# Mutations of a minibinder against a Lactococcus FMN reductase-like protein

The starting design is a 64-residue helical minibinder that lays its third helix against a largely helical site on the target, an NADPH-dependent FMN reductase-like domain-containing protein from Lactococcus. All structures and binding outcomes here come from a prediction model, and none is measured in an assay.

Target sequence: MNTLLINASAEKGDTTRSIARAISTEFDEIRLVDQNIAQFGQVSEIEKDDFDKVIAKINTADKIIGSPVYWGGLTSLLYTFIDRLGEVYHTPKNPFRDKEVVIIVQGAWPQEVLPHAKVYFEHFAENYNFHLLAIVTNLQEAASVNL

Starting design: MTKEEYQEIQREAKELALELVKKGYTVEEALKEIKRRYGNKPPKEKWLLFNAAFRYFFFFKINQ

Predicted structure:
Amino acid sequence: MNTLLINASAEKGDTTRSIARAISTEFDEIRLVDQNIAQFGQVSEIEKDDFDKVIAKINTADKIIGSPVYWGGLTSLLYTFIDRLGEVYHTPKNPFRDKEVVIIVQGAWPQEVLPHAKVYFEHFAENYNFHLLAIVTNLQEAASVNL
Amino acid sequence: MTKEEYQEIQREAKELALELVKKGYTVEEALKEIKRRYGNKPPKEKWLLFNAAFRYFFFFKINQ
């Protein structure tokens, strides 16, 4: 079945993809920077955005690789997307249910933010009913993941 | 949800986050307290309040 990389980086570099390839040899990719997803408070100001398209893409995969960027927290792009997931919270439209998920934590200080990321993504998994398999910070850790 | 409702959620969450940082909460303690404080909110509002509070908590904590 399919693996999807959800890339929250604004950067165009290959580091995220290199780590993702150590987790899974093949995957599709969505970059959040390429999507027009309105902040929850601004949804009524537009007719349609890309939120449903992203949800539909997640539904095509059984395995998710998430790549948040941690500089002083998650990027605003990722926060906007996660807030919008409130629209599917506790509904049959939750696209993350039963997915196997690996999170790549990268950035200037991954070890300084890792305790926060662990607490956050464990809570996210509980609320959206997915299986958080690992949080990895480098190629060596990624290569040890069995997706 | 209206823009005004969303903005009030953000304001409420920011106030709680600042309180917890000032009280010296760890990340795990803050999660537990945020979950307790917002536990009776409707599901969508609870999710938004939690995300904002936890985001502001981390932001304030690393910038102390």

The binder's third helix presents Trp47, Phe50, Asn51, Phe54 and Phe58 to a stretch of the target rich in tyrosine and histidine. Its N-terminus and first helix meet the target's loop from Gln39 to Gly41, while its second helix reaches target Val119, His123 and Glu126. Each step mutates the best binder so far, called the parent sequence, and is compared with it.

Step 1. M1I with F58Y is predicted to be a large loss for binding. In the parent sequence, Met1 rests on target Phe40, and Phe58 in the third helix fits among target Tyr70, Gly72, Gly73, Val113 and His116. The variant cannot be placed reliably on the target. An added hydroxyl may crowd that space, but either mutation could be responsible. Neither is kept.

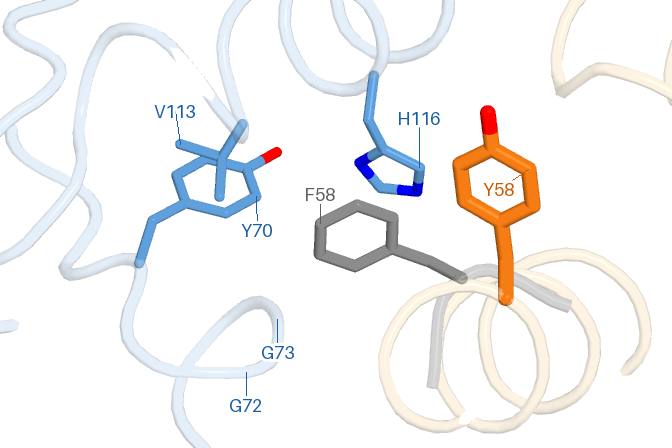
F58Y laid onto the earlier pose near Tyr70, Gly72 and His116, with the old side chain gray, the new one orange and target residues blue. Only one of the repeated predictions is pictured each time, with dashes for its possible hydrogen bonds; some don't hold up in repeat predictions, and the text doesn't count them.

Step 2. With Q10D, W47N and N51M, modelled binding moves sharply downward. Trp47 normally sits among target Ile82, Gly86, Tyr89, Phe124, Asn127 and Tyr128, hydrogen-bonding to Tyr128 and the Ile82 backbone. Asparagine is too small to fill that pocket. Methionine cannot reproduce Asn51's hydrogen bond to target Tyr120, and Asp10 puts an acid where the first helix grazes target Asp83. Any of these could explain why no dependable pose emerges, and the parent sequence stands.

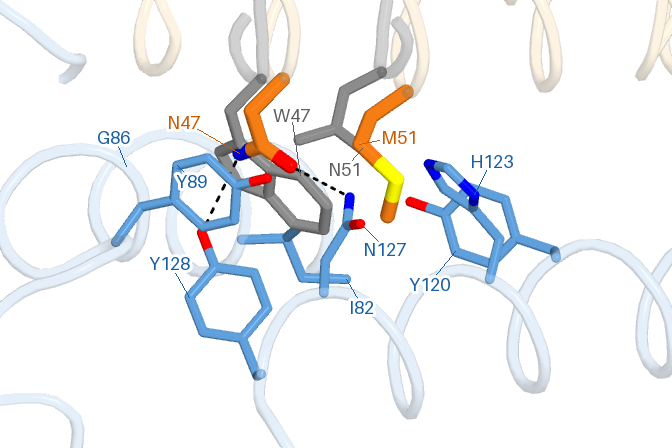
W47N and N51M with target Ile82, Tyr89, Tyr120 and Tyr128.

Step 3. The predicted consequence of K46R with F54Y is weakened binding. Position 46 only brushes target Tyr89 with either side chain. Phe54 lies against target His116, Val119 and Tyr120, whereas Tyr54 gives up Val119 and hydrogen-bonds to the His116 backbone. That bond may not repay the cost of burying a hydroxyl, although the arginine's share is unknown. Both are dropped.

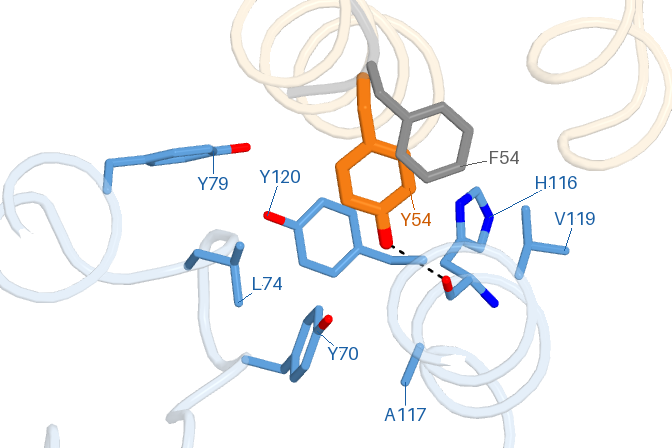
F54Y with target His116, Val119 and Tyr120.

Step 4. Together, F50L, F54R and R55M are expected to weaken the complex greatly. Leu50 loses Phe50's hold on target Tyr120 and His123, and Arg54 retains only Tyr120. Met55 extends its contact from target Tyr79 to Leu74 and Tyr120, and binder Gln10 gains a hydrogen bond to Tyr79. These gains apparently cannot offset thinner packing and a charge in the middle of the interface. The set is discarded.

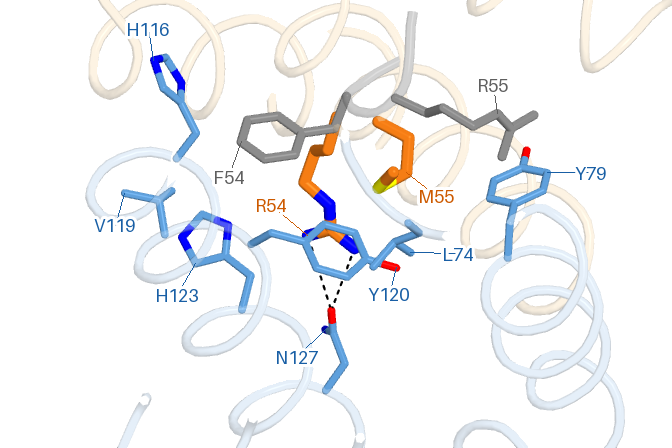
F54R and R55M with target Leu74, Tyr79, His116 and Tyr120.

Step 5. Carrying F50Q and F58P, the binder is predicted to hold the target far more loosely. Polar Gln50 merely skims target His123, and Pro58 keeps only His116 of its former neighbors. Proline also lacks the backbone NH that a helix needs, so it may distort the main binding helix. A salt bridge appears between binder Arg55 and target Asp83, but the variant is set aside.

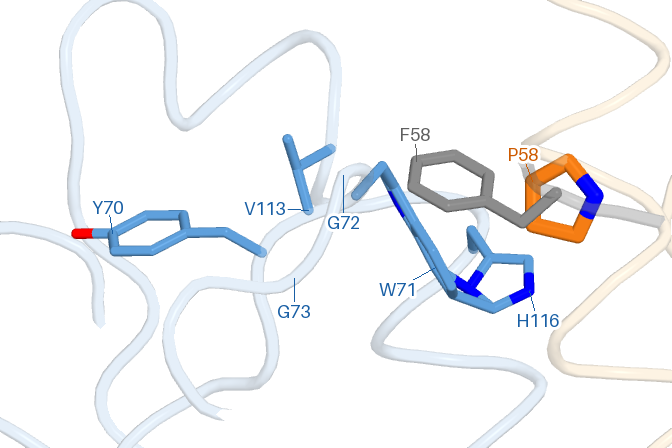
F58P with target Tyr70, Gly72, Val113 and His116.

Step 6. The combination of K44Q, N51M and F59I counts as a large predicted loss. Gln44 stays on target Phe40 and adds a hydrogen bond to the Gly86 backbone, while position 59 remains marginal. Met51 replaces the hydrogen bond to target Tyr120 with packing on Tyr120 and His123. Nearby, binder Trp47 loses its bond to target Tyr128 and Phe50 slips off Tyr120. Disturbed central contacts are a plausible cause, though no mutation is isolated. None is retained.

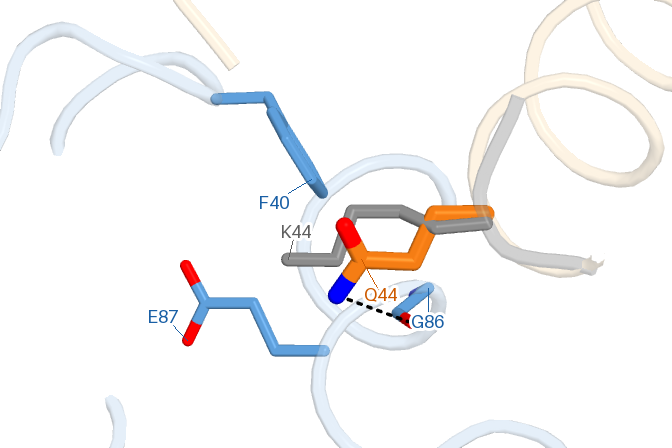
K44Q with target Phe40, Gly86 and Glu87.

Step 7. After L31A and F54L, modelled binding moves neither up nor down appreciably. Ala31 in the second helix gives up most of the leucine's contact with target Val119 and His123, while Leu54 still covers His116 and Tyr120. Binder Val27 gains target Pro115 and His116, and Phe58 leaves Tyr70. The interface seems to settle around the smaller nonpolar residues, so position 54 need not be aromatic. The parent sequence is unchanged.

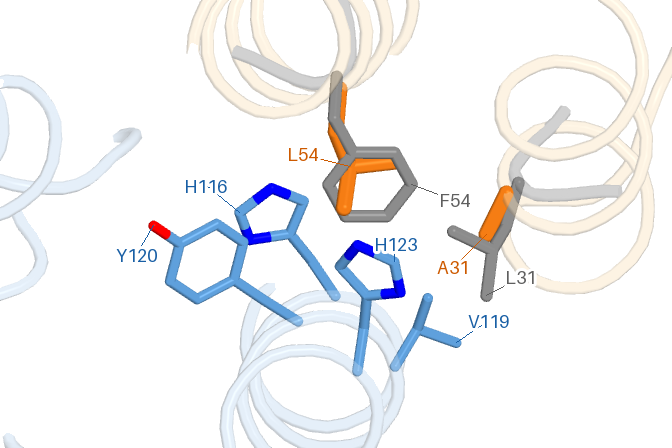
F54L and L31A with target His116, Val119, Tyr120 and His123.

Step 8. The predicted consequence of K3A is strengthened binding. Lysine and alanine both touch target Gly41 from the start of the first helix, so the contacts do not explain the gain. Alanine may help by favoring the helix and removing a flexible, charged side chain. K3A enters the parent sequence.

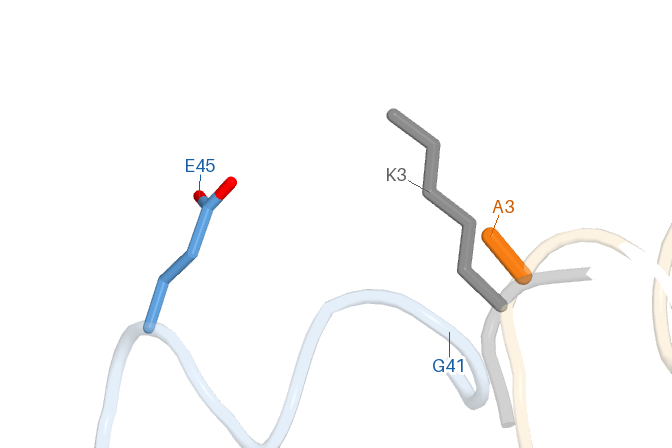
K3A with target Gly41 and Glu45.

Step 9. R55L is expected to weaken the complex greatly. Leu55 preserves the arginine's packing on target Tyr79 and adds Leu74, so lost contacts are not the explanation. The positive charge may matter near target Asp83, an inference that also fits the variant carrying Met55 in step 4. Arg55 stays.

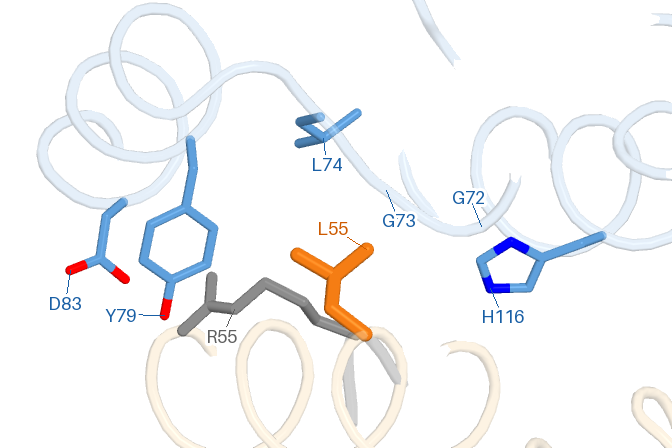
R55L with target Leu74, Tyr79 and Asp83.

Step 10. With I62L, the binder is predicted to hold the target about as tightly as the parent sequence does. Near the end of the third helix, Ile62 has no consistent partner in the current parent, and Leu62 only grazes target Glu112. Swapping isomers at this exposed edge seems to matter little, and the mutation is not adopted here.

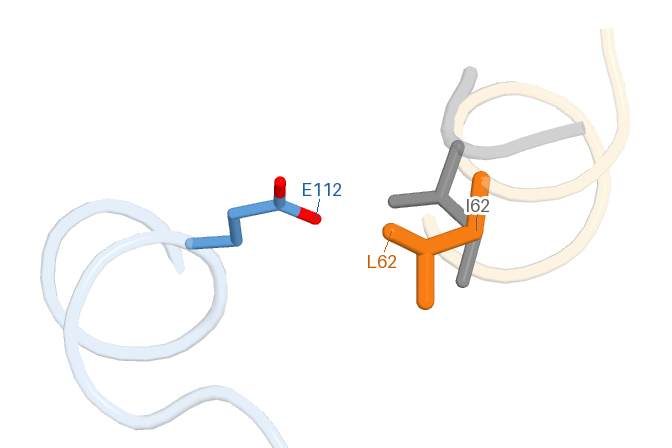
I62L with target Glu112.

Step 11. F50M with I62L rates as a predicted gain. Met50 keeps target His123 but releases Tyr120, Leu62 now rests on target Gly72, and binder Met1 forms a backbone-to-backbone hydrogen bond with target Gly41. Because I62L alone is neutral, the gain points to F50M or to the pairing. Flexible methionine may follow His123 better than a rigid ring, while keeping contact that Leu50 and Gln50 largely lose in their variants. Both mutations are carried forward.

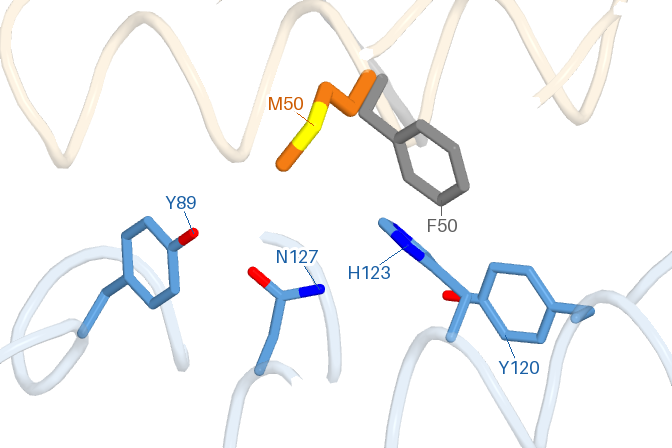
F50M with target Tyr120 and His123.

Step 12. With A52E, modelled binding moves sharply downward. Ala52 lies at the margin of target Tyr79, but the longer glutamate brings its negative charge close to target Asp83. Repulsion is the likely cause, and the backbone bond from binder Met1 to target Gly41 also disappears. Ala52 is kept.

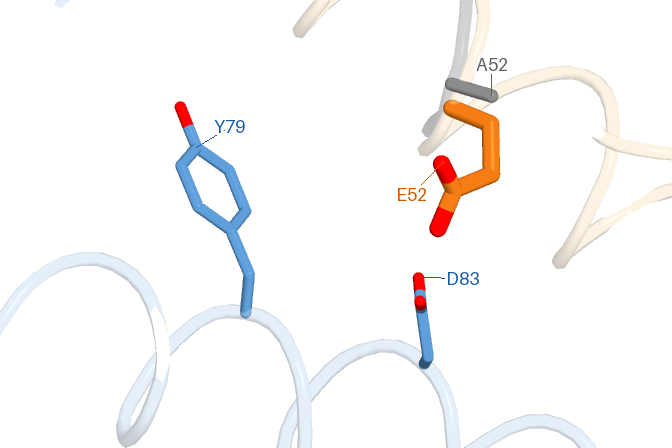
A52E with target Tyr79 and Asp83.

Step 13. The predicted consequence of W47M with F58Y is greatly weakened binding. Met47 reaches target Tyr89, Asn127 and Tyr128 but loses Ile82, Gly86, Phe124 and the tryptophan's hydrogen bonds. Tyr58 loses target Tyr70 and Val113. Binder Asn51 also gives up its bonds to target Asp83 and Tyr120. This suggests that the indole helps seat the whole helix, although F58Y may contribute. Neither is adopted.

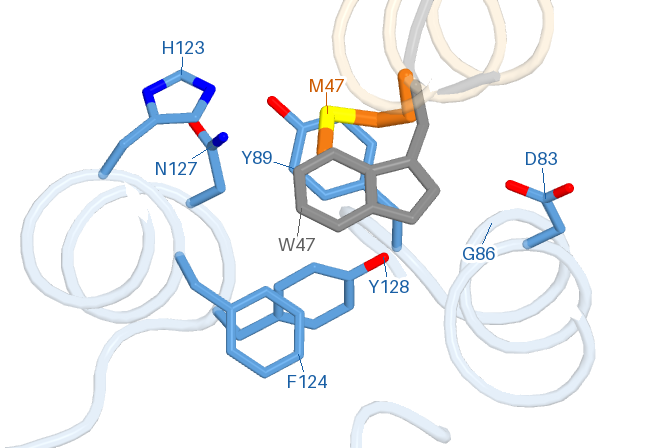
W47M with target Gly86, Tyr89, Phe124 and Tyr128.

Step 14. Together, V27A, F54L and F58L are expected to strengthen the complex. Ala27 keeps target Val119 and releases His116. Leu54 shifts from target His116 and Val119 toward His123 while retaining Tyr120, and Leu58 leaves the Tyr70 to Gly73 loop to lie on His116 and Tyr120. Binder Leu62 also gains His116. Smaller side chains may let the helices nest more closely, but credit cannot be divided. All three join the parent sequence.

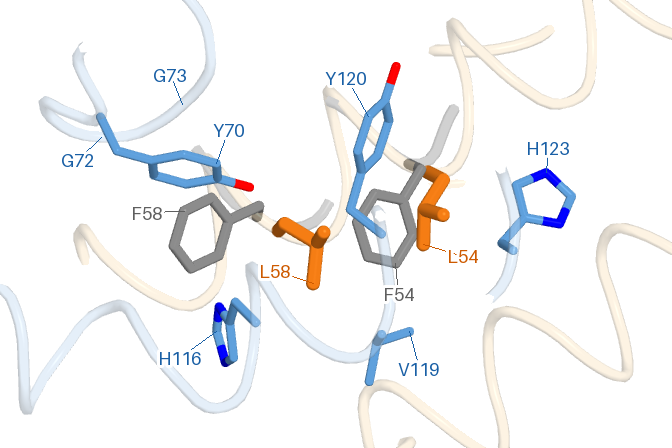
F58L and F54L with target Tyr70, His116, Tyr120 and His123.

Step 15. Carrying N51Y and L54Y, the binder is predicted to hold the target far more loosely. In the parent sequence, Asn51 touches target Tyr79 and hydrogen-bonds to Asp83 and Tyr120, with Leu54 on Tyr120 and His123. The variant has no trustworthy placement. Bulky phenol rings on adjacent helical turns probably overfill this space, and both mutations are dropped.

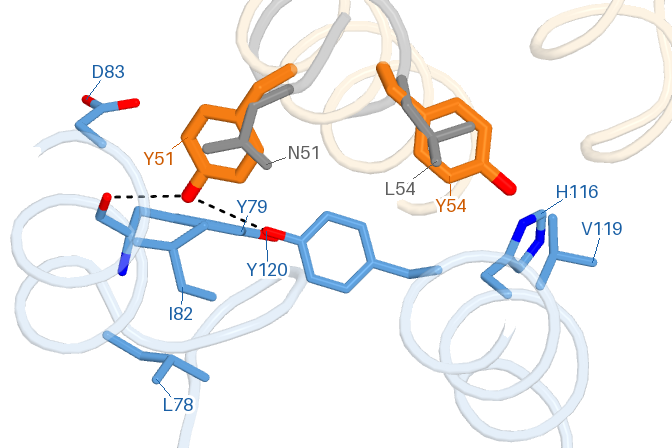
N51Y and L54Y with target Tyr79, Asp83 and Tyr120.

Step 16. K61Y counts as a predicted loss. Lys61, late in the third helix, leans on target His116, whereas Tyr61 finds no lasting partner. A slender, flexible chain can presumably reach the histidine where a rigid ring cannot. Lys61 remains.

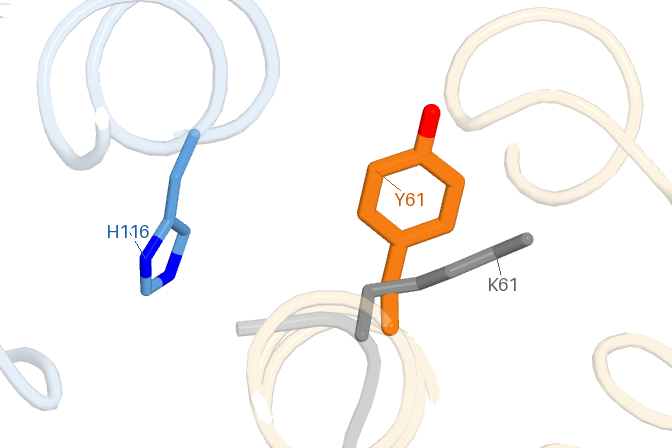
K61Y with target His116.

Step 17. After N51H, modelled binding moves neither up nor down appreciably. His51 preserves the hydrogen bonds to target Asp83 and Tyr120 and the contact with Tyr79, and adds Ile82. Like asparagine, histidine can both donate and accept hydrogen bonds, which probably explains the tolerance. The parent sequence keeps Asn51.

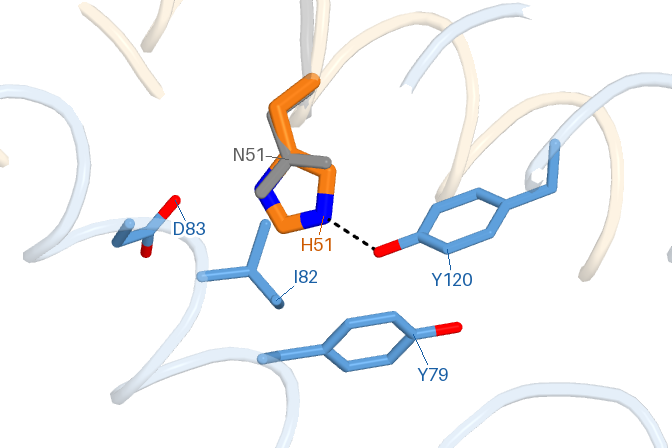
N51H with target Tyr79, Ile82, Asp83 and Tyr120.

The best design overall comes from step 14 and carries K3A, V27A, F50M, F54L, F58L and I62L. It is predicted to bind far better than the starting design, with a confidently modelled interface.

Final design: MTAEEYQEIQREAKELALELVKKGYTAEEALKEIKRRYGNKPPKEKWLLMNAALRYFLFFKLNQ

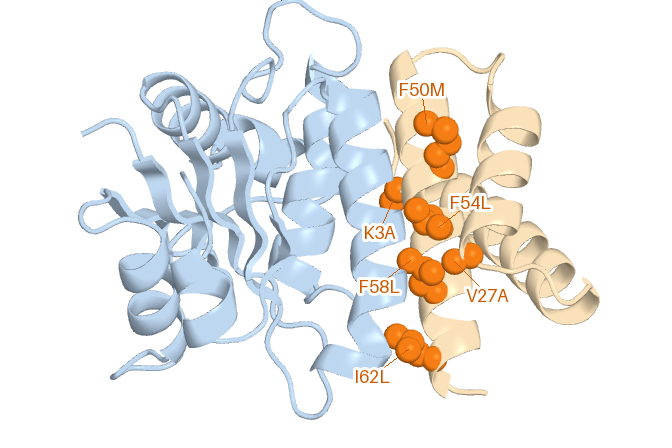
The final complex, with the target pale blue, the binder pale orange and side chains that differ from the start as orange spheres.

For this target, the predictions favor an interface carried by the binder's third helix. Trp47 fills the pocket around target Ile82, Phe124 and Tyr128, and both variants replacing it fare badly, though each has other mutations. Position 51 suits a compact hydrogen-bonding residue, asparagine or histidine, for target Asp83 and Tyr120. Near Asp83, the model prefers Arg55 to leucine and Ala52 to glutamate.

Along target His116, Tyr120 and His123, the favored combination is nonpolar and moderate in size: Met50, Leu54, Leu58 and Leu62, with Lys61 at the edge and Ala27 on the second helix. Toward the target's Gln39 to Gly41 loop, Ala3 is preferred to lysine. Binder Tyr6, Leu48 and Lys35 also contact the target but are untested.

The predictions discourage negative charge beside target Asp83 and tyrosine at binder position 61. Less certainly, because these mutations occur only in combinations, they discourage methionine or tyrosine at 51, leucine or glutamine at 50, tyrosine or arginine at 54, and tyrosine or proline at 58.